# Nanobody edits against ribosomal protein bS6

The target is small ribosomal subunit protein bS6 from the Patescibacteria group: MRKYRLILVLKSDIKKEEKQKLLDDVKKWAGKISEEKVEEIGEKKFAYTIKHEKKGDYVMIRFSSERVEGDLEKRILMQNSVLRHLLIRD

The starting nanobody, numbered sequentially along its chain, is: QVQLVESGGGLVQPGGRLRLSCAASGFTFSLFFMQWYRQSPGTERELVAAILPDVGVTDYGDSVKGRFTISRDNAKTTVYLEMNSLKPEDTATYYCSASDSRGTYWGRGTQVTVSS

Predicted complex (target, then binder):
């Protein structure tokens, strides 16, 4: 069992319902996970521009898993609402 | 070519302090998530601290929260770890790492030993 942190930088104008669905989908795409916790870090201005955006909404998802599904990051990359992501194994 | 070079490790007494530095080159530093990990013999490495690329948003492992502070200087392409109130349990090799969507890069590590 390994602990992971998934950081998502979302478009700041994403609707609340769309954001919640994305977060729910990401948890499903990760596979069998447990002890998941979602931390809303909030809107932050970039020191640079990402995909023509000057700010983003930061969310961190902490979870435990024996094995993260291999296509998780690929599915995240396909989401237009996600400016950046980072999957970190603790 | 990505390079991460840690420095500042050493031997220190319990209750002491150290400052680790990680000099980075070969990538656009301001766009990378930077982290410190540590590993003791016979254990898996564990996250110590992380700092996001564009704001002072930080996160810490539970065992070091309140004692350690991560910071970054984008102009010097350097990440720091201020370590206060050191305990023998903090003895480990400390690794700097840099992450983006493509993967994670690691330094060679610097040894920190906390012993009386």

The site lies mainly on the target's strands, where hydrophobic I7, Y58 and L86 sit among basic R2, R5, K44, R62 and R84, beside a loop carrying Y48. All structures and outcomes here are computed, and none is measured. Each variant is built on and compared with the template, the best design so far.

## V55L

Predicted affinity is lower with V55L. In CDR2, the binder's V55 rests against target K44. Leucine may fit that spot less well, but the variant yields no reliable pose to show why.

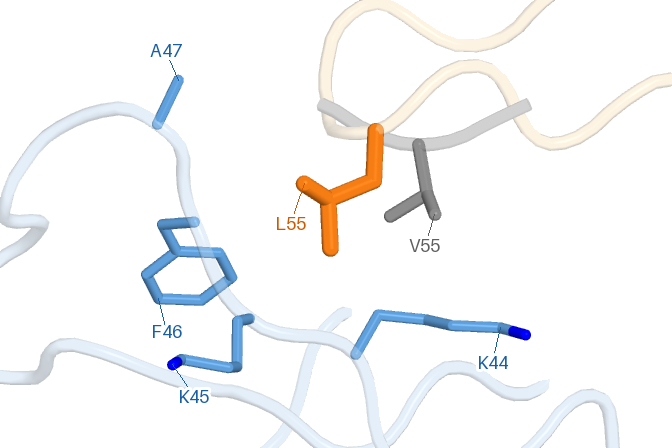
V55L near target K44, K45, F46 and A47, with the old side chain gray, the new one orange and target residues blue. These views use one predicted model apiece and draw its polar contacts as dashes; the discussion ignores those that don't recur across predictions.

## D59G/D100E

This pair lowers predicted affinity. Binder D59 in CDR2 forms salt bridges with target R5 and R62, while D100 in CDR3 only grazes R84 and L86. Glycine gives up those bridges with nothing in exchange, a plausible cost, but the pose is uncertain and neither edit is isolated.

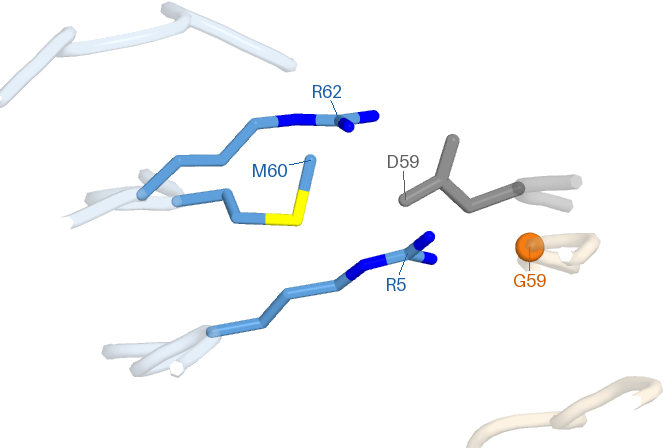
D59G with target R5, M60 and R62.

## S101E

S101E raises predicted affinity and enters the template. The CDR3 serine hardly reaches target H85, whereas the longer, negatively charged glutamate forms a salt bridge with target R84, the likely source of the gain. Binder D54 also picks up a hydrogen bond to target Y48.

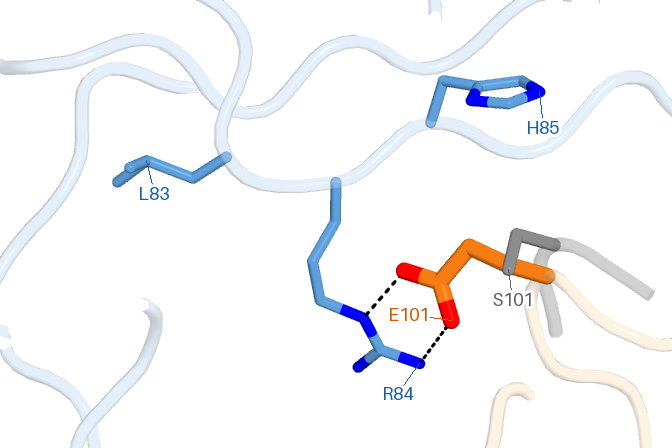
S101E with target L83, R84 and H85.

## F33L/D59F

Predicted affinity is higher with F33L/D59F, and both edits carry forward. In CDR1, leucine keeps the contact with target L86, loses I7 and R84, and adds I88. Binder F59 trades the aspartate's salt bridges for packing against target R5, I7, I41 and M60. Covering this largely nonpolar patch may outweigh the lost charge pairing, though the edits are not tested apart.

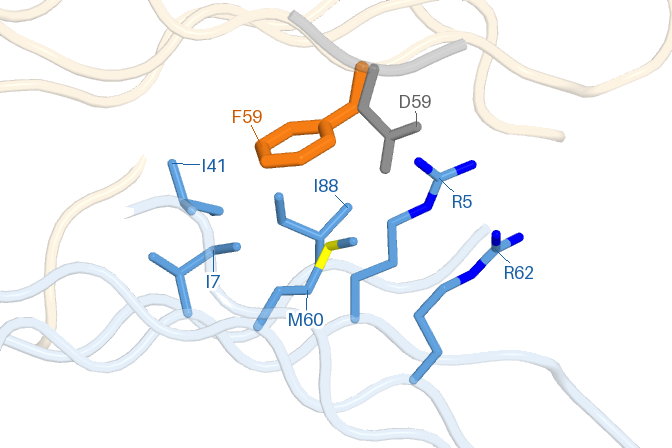
D59F with target R5, I7, I41, M60, R62 and I88.

## L31Y/L33F

Together these CDR1 edits give higher predicted affinity, and the template takes both. Binder L31 lies against target Y48 and hydrogen-bonds to R84 through its backbone. Tyrosine keeps that bond and leaves Y48 to pack and hydrogen-bond against R84 with its side chain. The restored F33 again covers target I7, R84 and L86. Aromatic rings suit an arginine's flat surface, so either edit could contribute.

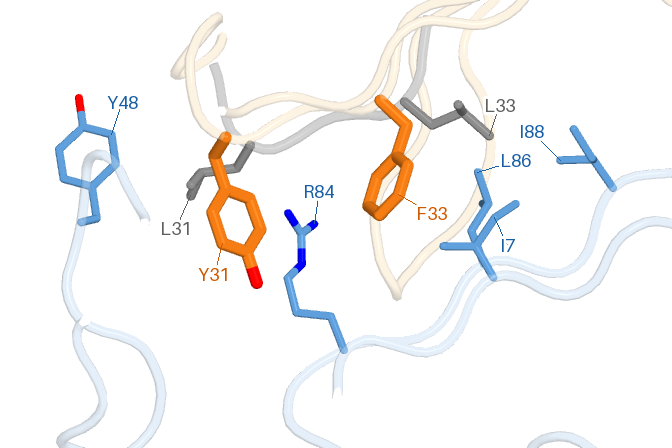
L31Y/L33F with target I7, Y48, R84, L86 and I88.

## S30T

S30T leaves predicted affinity about the same, and serine stays. Either residue at this CDR1 position only brushes target Y48, so the added methyl group seems to have little to do.

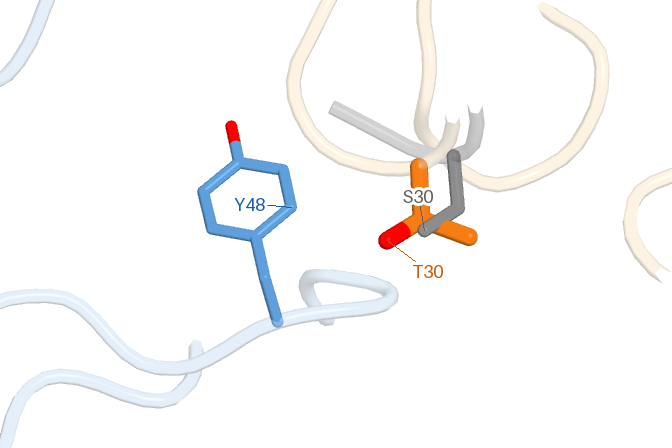
S30T beside target Y48.

## V57I/E101S

The variant V57I/E101S has lower predicted affinity. In CDR2, isoleucine keeps valine's contact with target K44 and exchanges I41 for Y58. Serine at binder position 101 loses the salt bridge to target R84, and binder Y31 loses its side-chain contacts with that arginine. The weakened hold on R84 is the likelier cause.

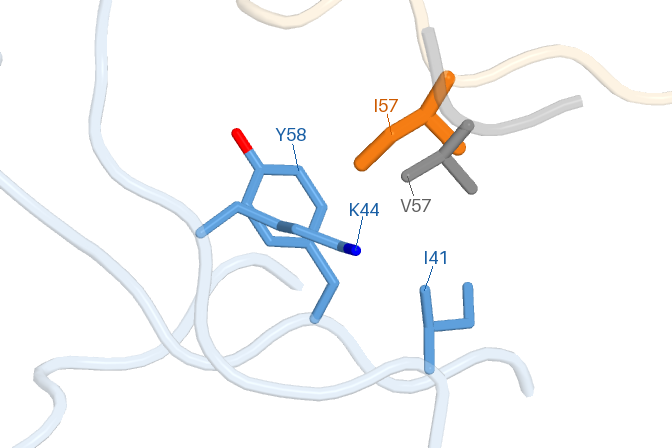
V57I with target I41, K44 and Y58.

## S30I/L52F

Predicted affinity falls with S30I/L52F. Binder I30 now packs against target Y48, and F52 in CDR2 adds target I7 to leucine's contact with Y58. However, binder Y31 loses its side-chain hydrogen bond to target R84. The extra bulk may disturb neighboring residues, but the contacts do not settle the cause.

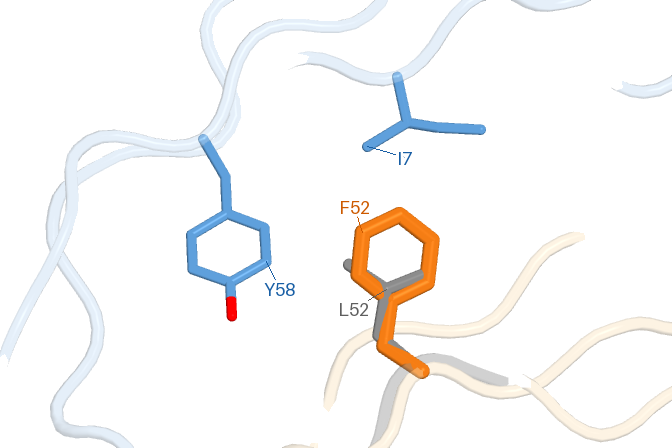
L52F with target I7 and Y58.

## V57I

On its own, V57I gives higher predicted affinity and joins the template. Isoleucine retains target I41 and K44 and also reaches Y58, suggesting that it fills the space better. Binder F59 gains contact with target I41, while binder E101 adds packing against L77 and a hydrogen bond to the H85 backbone. This result points to E101S as the liability in the earlier pair.

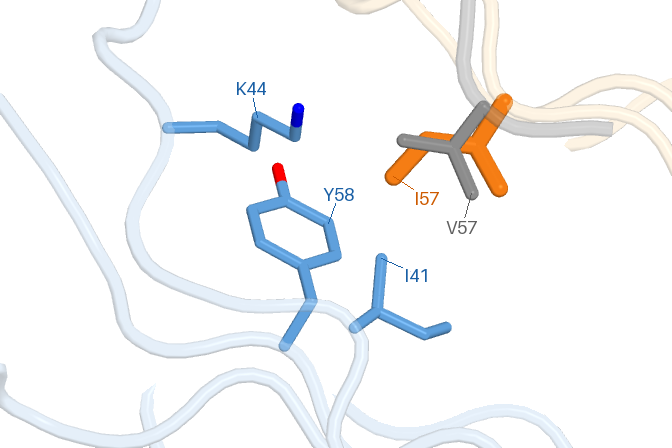
V57I with target I41, K44 and Y58.

## F59Y/D100Y

Predicted affinity is far lower with F59Y/D100Y. Binder Y59 touches the same target residues as phenylalanine, I7, I41 and M60, but brings a hydroxyl to a nonpolar patch. Binder Y100 moves onto target R84, while Y31 loses its side-chain contacts there and E101 loses packing. Either an unsatisfied hydroxyl or crowding around R84 could be responsible.

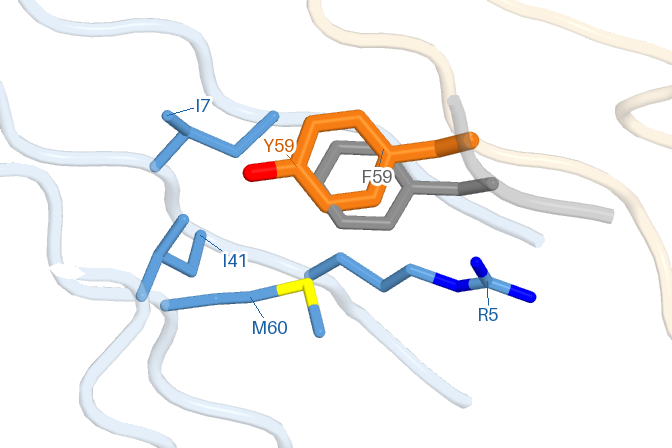
F59Y with target R5, I7, I41 and M60.

## Y31V/D100G

These edits leave predicted affinity much lower. Binder V31 keeps the contact with target Y48 and the backbone bond to R84, but loses the ring's interactions with the arginine. G100, like the aspartate, scarcely meets R84, and binder E101 loses its packing on target L77 and its bond to the H85 backbone. The missing ring may matter, as may a more flexible, less acidic CDR3.

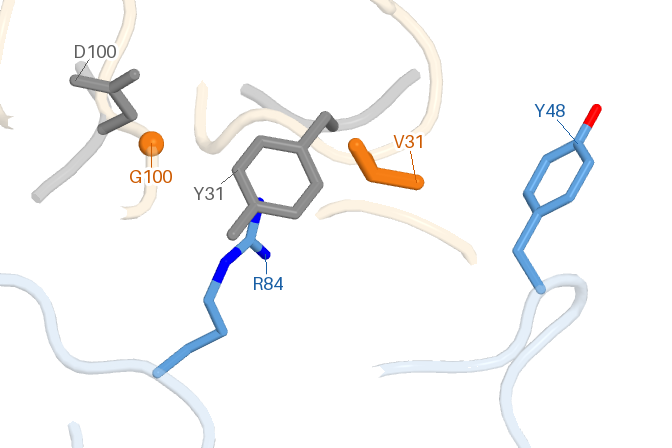
Y31V/D100G with target Y48 and R84.

## D54G/G103R

D54G/G103R raises predicted affinity and becomes the template. In CDR2, glycine gives up the aspartate's packing against target Y48 and only skims A47. Position 103 in CDR3 has no lasting target contact before or after. Elsewhere, binder framework D62 gains a salt bridge with target R62. Glycine might let the binder settle differently, but the local contacts do not explain the gain.

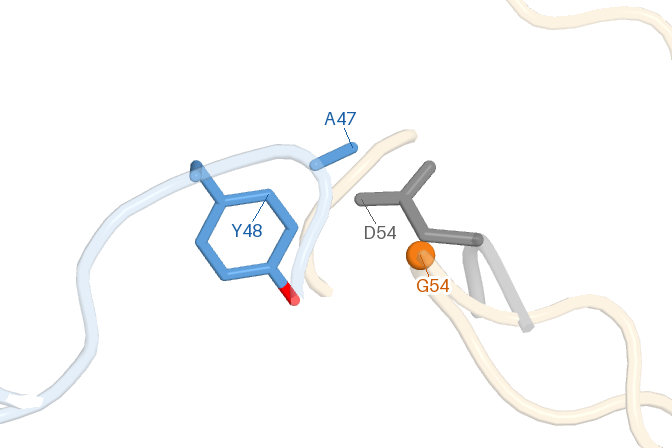
D54G with target A47 and Y48.

## F33D

With F33D, predicted affinity is far lower. The aspartate forms a salt bridge with target R84 and still touches L86, yet this apparently cannot replace the ring's hydrophobic cover of both residues. Binder D62 also loses its bridge to target R62, and binder E101 its bond to the H85 backbone.

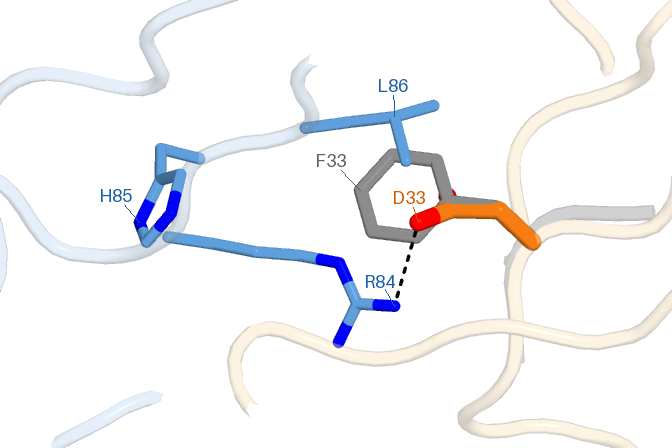
F33D with target R84, H85 and L86.

## E101K

Predicted affinity drops steeply with E101K. Lysine loses the salt bridge to target R84 and instead hydrogen-bonds to the target backbone at L77, Q79 and V82. The pose shifts: binder Y31 loses its side-chain hold on R84, framework Y37 loses its bond to the target R89 backbone, and binder D62 ends up near the like-charged target D90. Reversing the charge beside R84 probably drives this rearrangement.

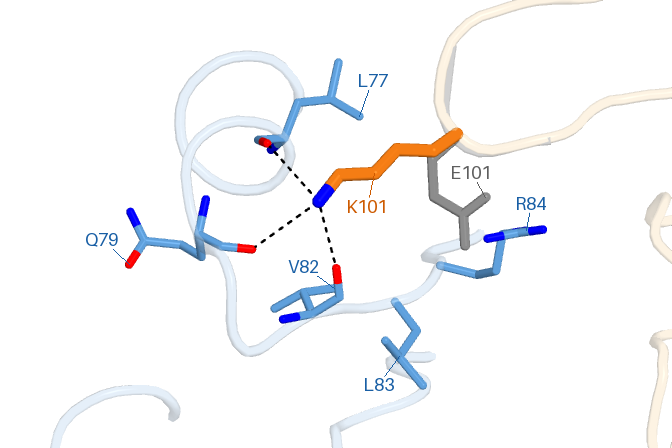
E101K with target L77, Q79, V82, L83 and R84, the old binder laid onto the new pose.

## Y31H

Predicted affinity is essentially unchanged by Y31H, so the template keeps tyrosine. Histidine preserves the backbone bond to target R84, but packs against Y48 in place of tyrosine's side-chain contacts with R84. Tyrosine's extra hydrogen bond therefore looks dispensable when another ring takes its place.

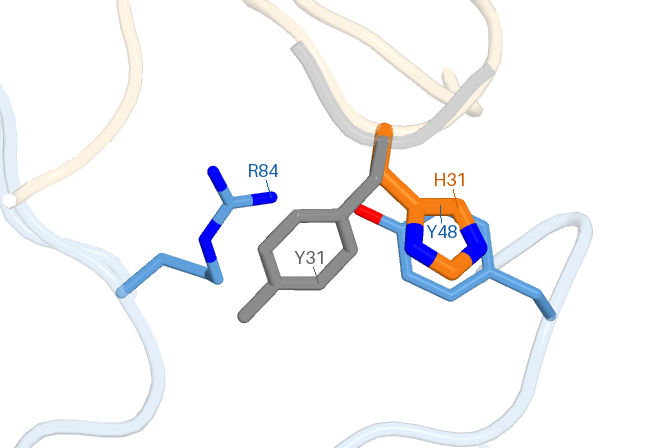
Y31H with target Y48 and R84.

## I57M/F59Y

This pair has much lower predicted affinity. Binder M57 touches target I41 instead of K44 and Y58, while Y59 keeps I7 but swaps R5 and I88 for M60. Flexible methionine may fit less snugly than isoleucine. F59Y again accompanies a large loss, which makes it suspect, although it is never tested alone.

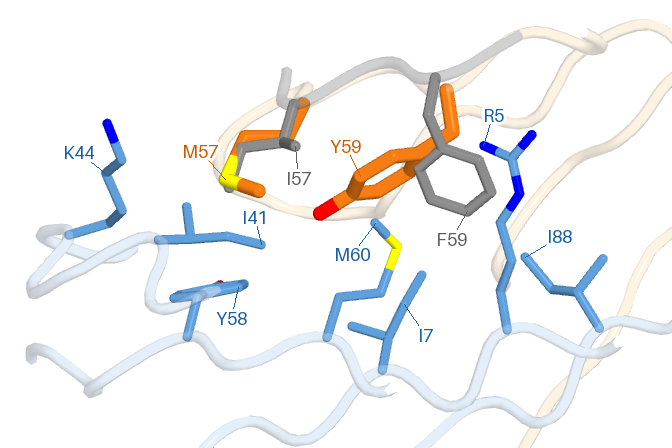
I57M/F59Y with target R5, I7, I41, K44, Y58, M60 and I88.

## The resulting design

The best design overall comes from the D54G/G103R variant: QVQLVESGGGLVQPGGRLRLSCAASGFTFSYFFMQWYRQSPGTERELVAAILPGVGITFYGDSVKGRFTISRDNAKTTVYLEMNSLKPEDTATYYCSASDERRTYWGRGTQVTVSS

It differs from the start by L31Y/D54G/V57I/D59F/S101E/G103R. Its predicted affinity is far higher, and its interface is modelled with confidence.

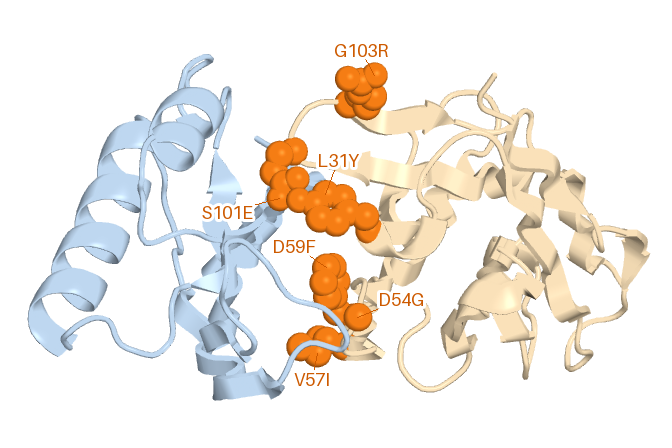
The final complex, with the target pale blue, the binder pale orange and side chains that differ from the start as orange spheres.

## What this target wants

The predictions favor a binder organized around target R84: glutamate at binder position 101 to pair with its charge, a hydrophobic side chain such as phenylalanine at 33 to cover it and L86, and tyrosine or histidine at 31 with its backbone bonded to the arginine.

Across the strands, they favor nonpolar side chains of the right size: binder L52, V55 and I57 around target K44 and Y58, and F59 over target R5, I7 and I88. The framework also takes part, with binder E44 and D62 pairing with target R2 and R62, and binder Y37 bonding to the R89 backbone.

The clearest things to avoid are lysine at binder position 101 and aspartate at 33, followed by leucine at 55 and serine at 101. Tyrosine at 59, methionine at 57, valine at 31, added bulk at 30 and 52, and replacements of D100 also accompany lower predicted affinity, though only in paired edits. On this basic surface, an acid appears to help where it adds a salt bridge without sacrificing hydrophobic packing.